# Tuning a minibinder against an FLZ-type domain-containing protein

The starting design was a 63-residue minibinder, modelled against a helix and a neighbouring strand of an FLZ-type domain-containing protein.

Target sequence: MNFKSASIQVVDRNGTIVIQDGILIESDKVCAIYDINEGFFKFECATRLELNTVLTAHHLRMKDLEEEERLCSECGVPMQEGFYFESDAKQYCSEKCLMQVITWEDYLSMHDNGNGDAYWTDWYDC

Starting binder: PLYIDPDNYSVELPGPIERTYIEIEDGLRYRVREYDTTAEVYDKKGNLVEETPIKYREIRLLN

Modelled complex:
């Protein structure tokens, strides 16, 4: 049996932090949130589904701090891969969104056959 | 197992049975609060779409 853990925050429906420094602990027998600052398990459930159900009933959500949500700089949708610009940390989910801010020719110049500061990535190395 | 999407469903935990007791493990004292209820899941229209038994605990080291 293996345990997985992740640093998380718990927020209410308004985004107000309820648990600042939390640890999500998961196995095939338990799914629990440990509150580091209070020193106790706030919610210990048998499964992730049950934990999510309890959180939803309390109007709470988890934010996973190990995975940063990447939002497109133009349209705001979450993305798993996209165009990334090292110079200003801007990112775009598609060519459609990219070409709202520069031409494709300008992008290719910045990309410089993979040697430049702009490229497509899935952030695997991060 | 599917997560309940809070944007499309709401959950009620009506009349939970709450039990508080002390457990001793390896010489350490723990306060356990145990909740035993049925989760009622409602859609956006207010229809009850699921009822599921649910238990969860809060556990604090007392030492």
């Amino acid at each position: 049996m293996n345990f997985k853990s992740a640093s998380i925050q718990v927020v209410d429906r308004n985004g107000t932090i309820v648990i600042q420094d939390g640890i999500l602990i998961e196995s095939d027998k338990v799914c629990a949130i440990y509150d580091i600052n209070e020193g106790f398990f706030k919610f210990e459930c048998a499964t992730r589904l049950e934990l999510n159900t309890v959180l939803t009933a309390h109007h709470l959500r988890m934010k996973d701090l190990e995975e940063e949500e990447r939002l497109c700089s133009e349209c705001g949708v979450p993305m798993q891969e996209g165009f990334y610009f090292e110079s200003d940390a801007k990112q775009y989910c598609s060519e459609k969104c990219l070409m709202q801010v520069i031409t494709w020719e300008d992008y290719l110049s910045m990309h410089d056959n993979g040697n430049g500061d702009a490229y497509w990535t899935d952030w695997y190395d991060c | 197992p599917l997560y309940i999407d809070p944007d499309n469903y709401s959950v009620e935990l009506p009349g939970p049975i709450e039990r508080t007791y002390i457990e001793i493990e390896d010489g350490l004292r723990y306060r356990v609060r145990e909740y035993d209820t049925t989760a009622e899941v409602y859609d956006k229209k207010g229809n009850l779409v699921e009822e599921t038994p649910i238990k969860y605990r809060e556990i604090r080291l007392l030492n």

The binder's fourth strand ran alongside the target, with Arg57 and Ile59 making backbone hydrogen bonds to target Glu44 and Phe41, and Tyr56 and Arg60 resting on target Phe43 and Phe40. Binder Pro1, Tyr3, Ile4, Val11, Leu13 and Ile54 covered the target helix, while Asp7 formed a salt bridge with target Arg61.

All structures and outcomes here are computed predictions, untested by experiment. A script chose the substitutions, and each variant was compared with the best design so far, called the working design. Substitutions always refer to the binder.

## 1. Tyr3→Phe, Ile4→Leu, Leu13→Lys

The predicted outcome of Tyr3→Phe, Ile4→Leu and Leu13→Lys was a large loss of binding. Tyr3 had leaned on target Asn52, Ile4 on target Thr53 and Leu13 on target Ala57, but the variant could not be placed reliably. Putting a charged lysine against alanine's methyl group may have been costly, although the two subtler changes could also have mattered.

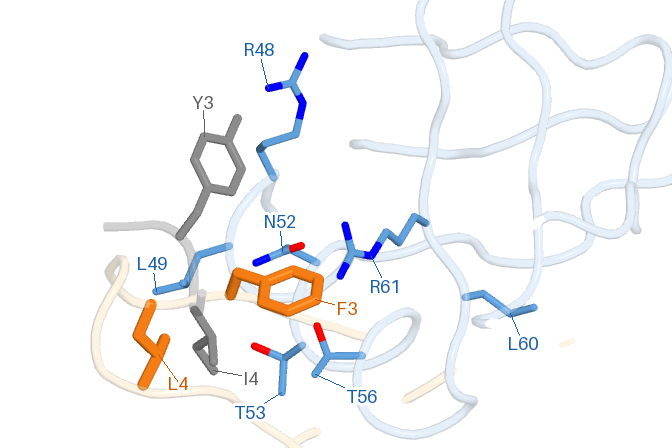
Tyr3→Phe and Ile4→Leu overlaid on the earlier pose, with old side chains gray, new ones orange and target residues, including Leu49, Asn52 and Thr53, blue. The close-ups each come from a single predicted structure, whose polar contacts are dashed; some don't hold up in repeat predictions, and the text doesn't count them.

## 2. Ala39→Leu, Pro53→Ser, Arg60→Glu

Calculations indicated that Ala39→Leu, Pro53→Ser and Arg60→Glu strongly disfavored complex formation. Ala39 had only grazed target Thr53 and Pro53 had no lasting contact, whereas Arg60 had lain against target Phe40 and hydrogen-bonded to the backbone of target Glu38. No dependable binding mode emerged, perhaps partly because glutamate cannot donate such a bond and brings negative charge near an acidic residue.

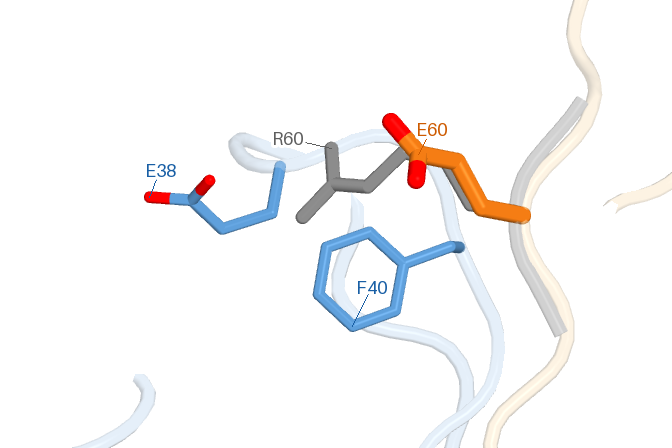
Arg60→Glu beside target Glu38 and Phe40.

## 3. Glu50→Phe, Glu58→Phe

Glu50→Phe with Glu58→Phe was expected to weaken binding greatly. Both lay on the fourth strand, where binder Glu50 had no regular partner and Glu58 brushed target Phe41 and Lys42. The variant's position was uncertain, and those sparse contacts neither explain the loss nor single out either substitution.

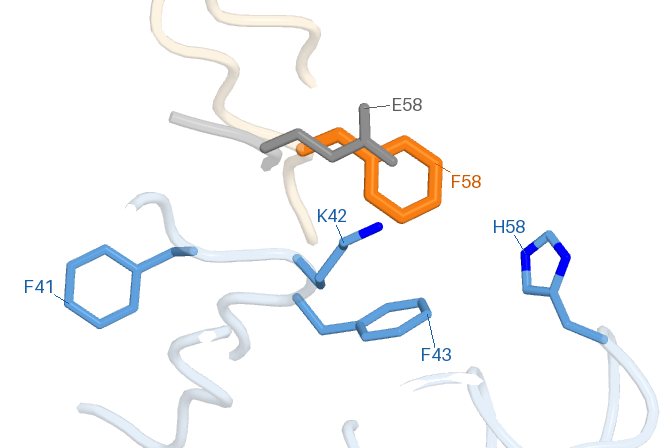
Glu58→Phe near target Phe41, Lys42, Phe43 and His58.

## 4. Ile4→Leu, Leu13→Met, Ile54→Ala

The Ile4→Leu, Leu13→Met, Ile54→Ala variant was predicted to bind far less strongly. All three positions had met the target helix, with Ile54 nestled against its Glu50, Thr53 and Val54. Alanine removes most of that nonpolar bulk, a plausible reason why no convincing complex formed, though the other two side chains changed shape as well.

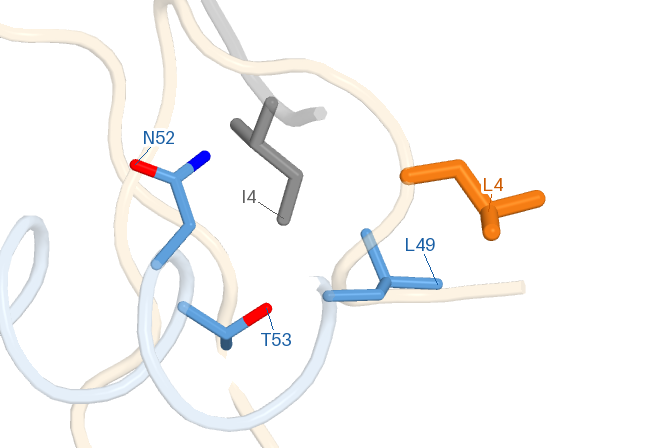
Ile4→Leu overlaid on the earlier pose, near target Leu49, Asn52 and Thr53.

## 5. Ser10→Glu, Thr37→Val, Glu58→Phe

Incorporating Ser10→Glu, Thr37→Val and Glu58→Phe boosted predicted affinity. On the first strand, where Ser10 had lacked a partner, the longer, charged Glu10 formed a salt bridge with target Arg13. Phe58 turned a glancing contact into packing against target Lys42 and Phe43, whose carbon chain and ring suit an aromatic neighbour. Position 37 stayed out of the interface.

Binder Tyr56 also gained contact with target His58, and Arg57 added a backbone hydrogen bond to target Phe43. No single substitution can take the credit, and Phe58's presence in variant 3 suggests that its companions mattered. This became the working design.

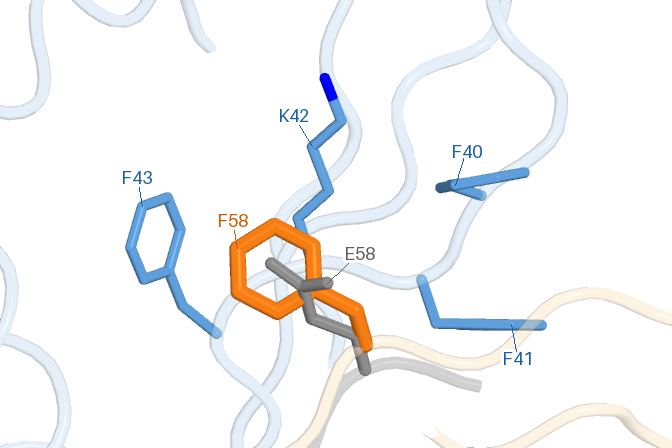
Glu58→Phe beside target Phe40, Phe41, Lys42 and Phe43, with the old binder overlaid on the new pose.

## 6. Tyr56→Asn, Arg60→Lys

In the model, Tyr56→Asn and Arg60→Lys seemed to hurt binding badly. Tyr56 had sat among target Phe43, Val54 and His58, and Arg60 against target Phe40; the variant found no clear placement. Asparagine was probably too small and polar to replace the ring, while lysine kept arginine's charge but lacked its flat tip.

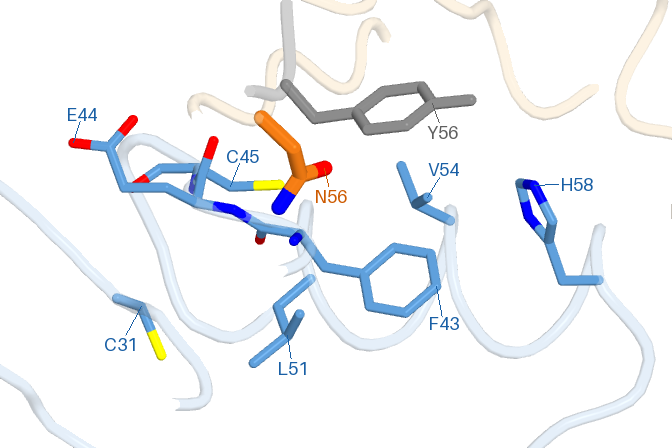
Tyr56→Asn overlaid on the earlier pose, among target Phe43, Val54 and His58.

## 7. Arg57→His, Phe58→Tyr

The computed outcome of Arg57→His and Phe58→Tyr was a steep loss of binding. Arg57 had formed a salt bridge with target Glu44, which the shorter, mostly neutral histidine would struggle to keep. Tyrosine added a hydroxyl to the ring that had met target Lys42 and Phe43. With no trustworthy structure of the complex, either explanation remained possible.

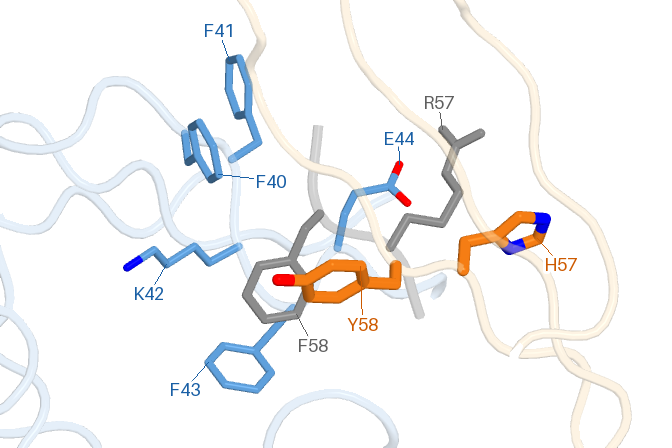
Arg57→His and Phe58→Tyr overlaid on the earlier pose, along target Phe40 to Glu44.

## 8. Glu10→Asp, Phe58→Tyr

Calculations indicated that Glu10→Asp and Phe58→Tyr heavily disfavored complex formation. Although both changes were conservative, the binder's position became uncertain. Aspartate is one carbon shorter than glutamate and may have fallen short of target Arg13, or tyrosine's hydroxyl may have fitted poorly by target Lys42 and Phe43.

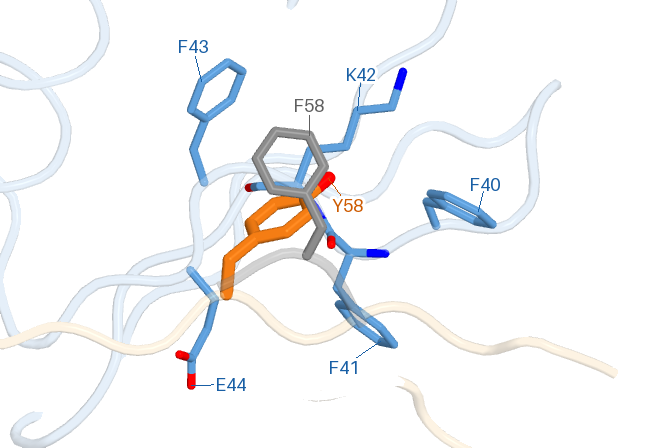
Phe58→Tyr overlaid on the earlier pose, near target Phe40, Lys42 and Phe43.

## 9. Tyr3→Phe, Ile4→Leu, Pro6→Glu

Tyr3→Phe, Ile4→Leu and Pro6→Glu were expected to weaken binding sharply. In the working design, these loop residues only skimmed the target: Tyr3 at its Leu49, Ile4 at its Leu49, Thr53 and Thr56, and Pro6 at its Thr56 and Arg61. Such light contacts hardly explain the lack of a reliable complex, though removing proline may have loosened the loop.

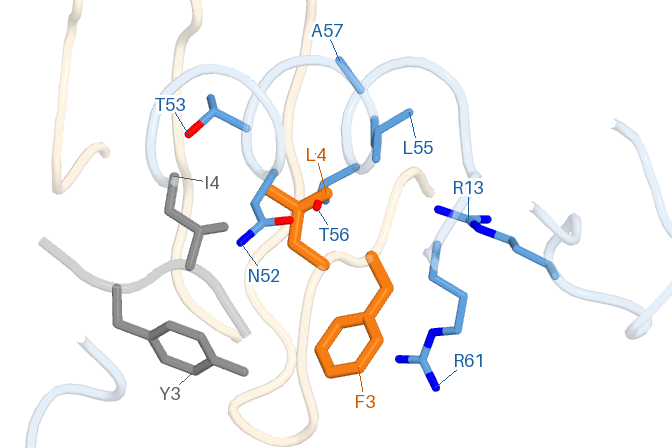
Tyr3→Phe and Ile4→Leu overlaid on the earlier pose, near target Asn52, Thr53 and Thr56.

## 10. Tyr35→Phe, Phe58→Lys

The Tyr35→Phe, Phe58→Lys variant was predicted to bind much less strongly. Tyr35, on the third strand, had made no consistent contact, while Phe58 had rested on target Lys42 and Phe43. The variant had no well-defined docking position. Trading a ring for a positive charge beside a target lysine seemed the likelier cause, though it was not isolated.

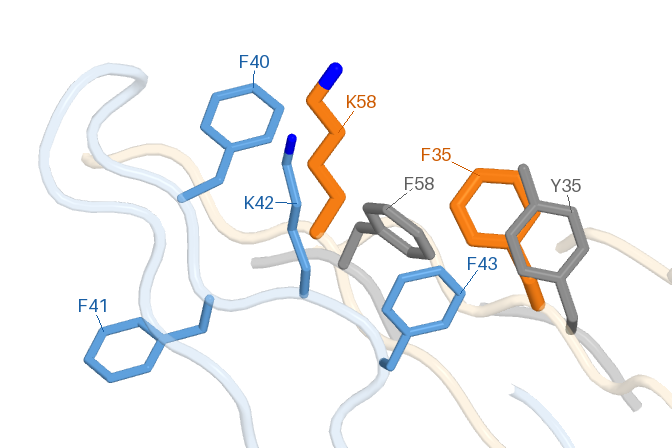
Phe58→Lys and Tyr35→Phe overlaid on the earlier pose, with target Phe40 to Phe43.

## 11. Tyr3→Arg, Phe58→Tyr

Incorporating Tyr3→Arg and Phe58→Tyr greatly reduced predicted affinity. Arginine brought charge to a position that had brushed the nonpolar target Leu49, and the binder could not be placed with confidence. Tyr58 had now appeared in three poor variants, hinting that its hydroxyl was unwelcome near target Lys42 and Phe43, but it always came with another change.

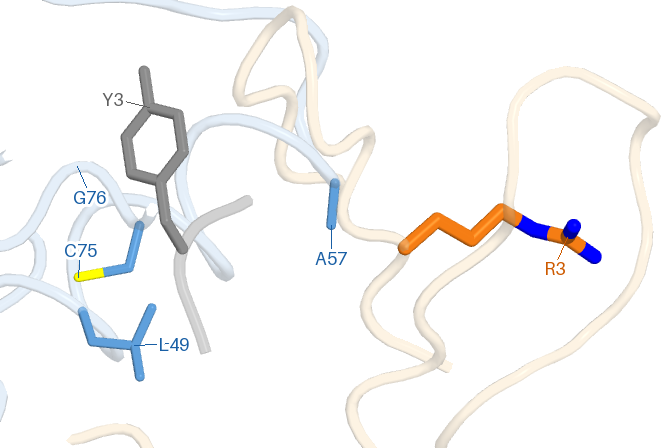
Tyr3→Arg overlaid on the earlier pose, with target Leu49, Ala57, Cys75 and Gly76.

## 12. Leu2→Phe, Pro6→Gly, Phe58→Met

In the model, Leu2→Phe, Pro6→Gly and Phe58→Met seemed to hurt binding severely. Leu2 had only grazed target Leu49, and Pro6 target Thr56 and Arg61. No clear arrangement emerged. Glycine may have made the loop too mobile, and methionine, though hydrophobic, offered no flat face to target Lys42 and Phe43.

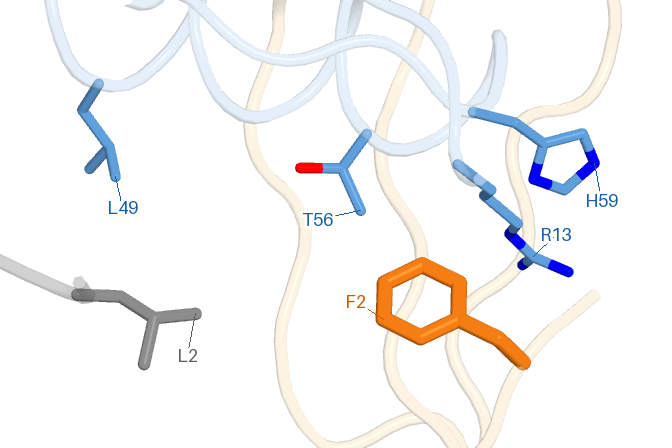
Leu2→Phe overlaid on the earlier pose, with target Arg13, Leu49, Thr56 and His59.

## 13. Pro6→Val, Asp7→Gln

The predicted outcome of Pro6→Val and Asp7→Gln was a major loss of binding. Asp7 had paired with target Arg61, a salt bridge that neutral glutamine cannot form, and valine removed proline's backbone restraint next door. Either could have left the complex as poorly defined as it was.

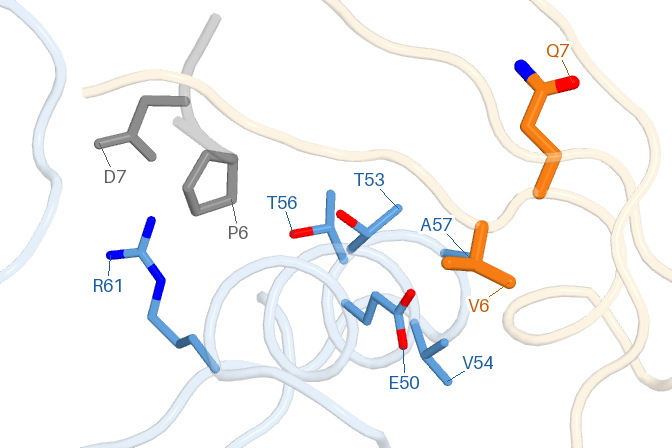
Pro6→Val and Asp7→Gln overlaid on the earlier pose, near target Thr53, Thr56 and Arg61.

## 14. Tyr3→Val, Tyr56→Pro, Arg60→Glu

Calculations indicated that Tyr3→Val, Tyr56→Pro and Arg60→Glu strongly disfavored complex formation. Tyr3 had touched the target only lightly, but Tyr56 had spanned target Phe43, Val54 and His58, and Arg60 had covered target Phe40. The variant found no credible fit, plausibly because proline both removed the ring and distorted the fourth strand.

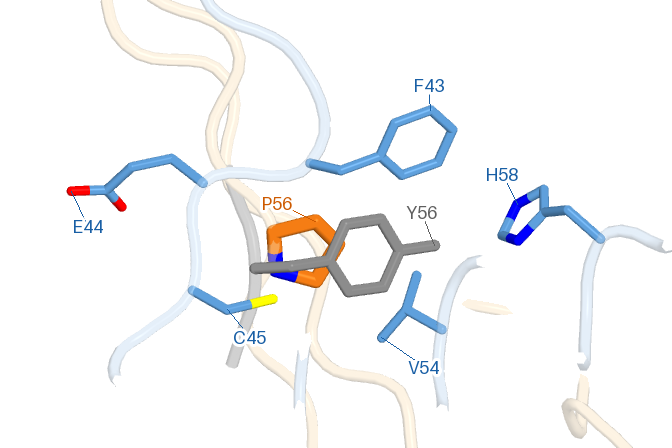
Tyr56→Pro overlaid on the earlier pose, among target Phe43, Val54 and His58.

## 15. Gly15→Asp, Ile24→Glu

Gly15→Asp with Ile24→Glu was expected to improve binding. Neither position, in a loop and the second strand respectively, made lasting contact with the target before or after. Elsewhere, binder Phe58 gained packing against target Phe40. The benefit may have come indirectly through the binder's shape or charge, since contacts at the substituted sites do not explain it. Both substitutions joined the working design.

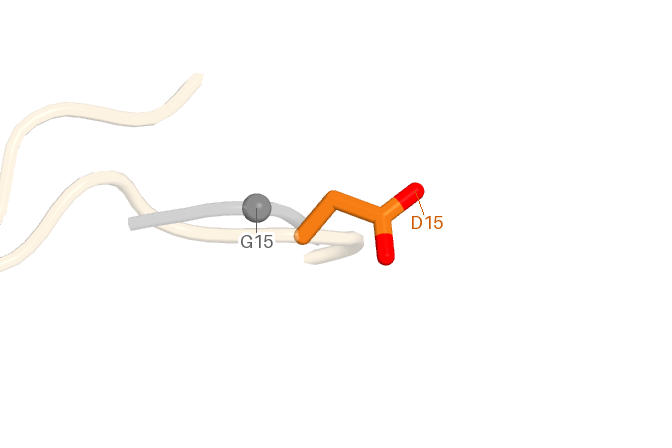
Gly15→Asp, with no target residue close enough to be drawn.

## 16. Leu2→Ala, Asp7→Glu, Lys55→Glu

The Leu2→Ala, Asp7→Glu, Lys55→Glu variant was predicted to bind far less strongly. Ala2 still brushed target Leu49 but no longer Cys75, and position 7 lost its faint contact with target Lys90. Glu55 skimmed target Glu44 and Cys45, as lysine had, and also target Glu50.

Repulsion among those glutamates may have shifted the strand. Consistent with that, binder Tyr56 lost its packing against target His58, and Phe58 against target Phe40.

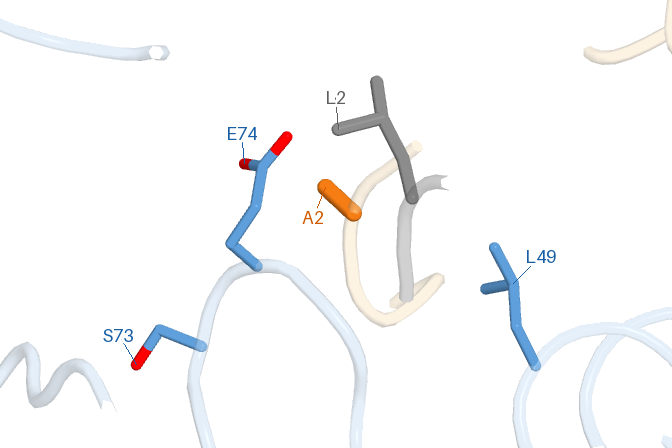
Leu2→Ala near target Leu49, Ser73 and Glu74.

## 17. Pro1→Gln, Pro14→Ile

Incorporating Pro1→Gln and Pro14→Ile left predicted affinity about the same. Gln1 merely grazed target Leu49, where proline had sat snugly, and position 14 remained outside the interface. Binder Tyr3 also lost its packing against target Asn52, suggesting that these terminal contacts had some slack. The working design was kept.

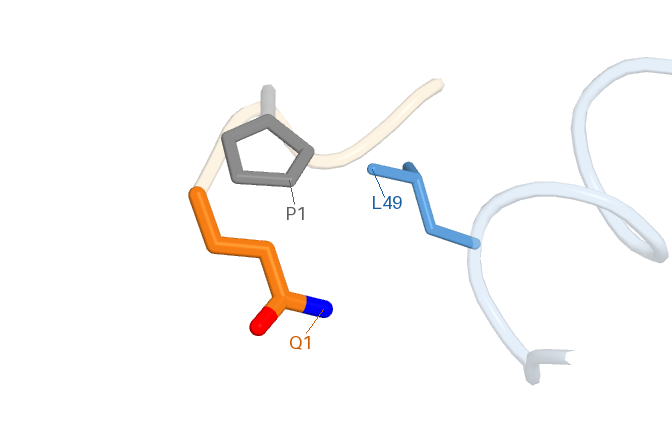
Pro1→Gln beside target Leu49.

## The final design

The best design was variant 15, carrying Ser10→Glu, Gly15→Asp, Ile24→Glu, Thr37→Val and Glu58→Phe. Its predicted binding was far better than the starting design's, and its interface was modelled with confidence.

Final binder: PLYIDPDNYEVELPDPIERTYIEEEDGLRYRVREYDVTAEVYDKKGNLVEETPIKYRFIRLLN

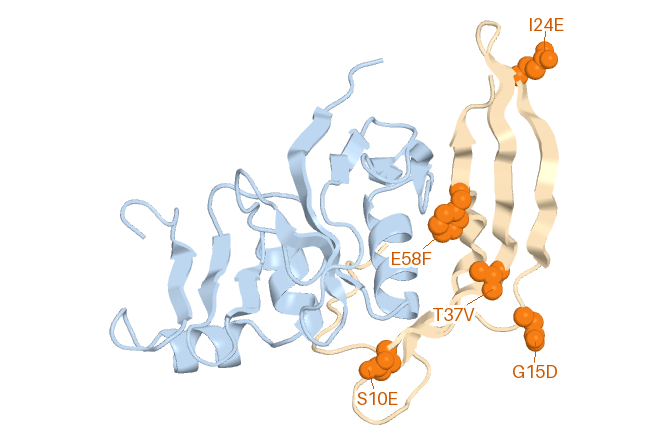
The whole final complex, with the target pale blue, the binder pale orange and side chains that differ from the start as orange spheres.

## What this target wants from a binder

The predictions favor a binder strand whose backbone, at positions 57 and 59, pairs with target Phe41, Phe43 and Glu44. Along it, they favor aromatic rings at 56 and 58: tyrosine against target Phe43, Val54 and His58, and phenylalanine against target Phe40, Lys42 and Phe43. Arginine suits position 57, opposite target Glu44, and position 60, over target Phe40.

On the target helix, they favor nonpolar bulk from binder Ile4, Val11, Leu13 and Ile54, with Tyr3 extending to the target loop around Cys75. Acidic side chains at binder positions 10 and 5 complement target Arg13 and Lys90. Acids at 15 and 24 were favored as a pair, without direct contact.

Because every variant combined substitutions, the cautions are inferences. The predictions favor keeping binder Pro6 and Asp7, and argue against shrinking positions 54 or 56, placing lysine at 13 or 58, or placing glutamate at 55 or 60 near the target's own acids. Even mild swaps deserve care, since Ile4→Leu and Phe58→Tyr appeared only in variants predicted to bind far more weakly.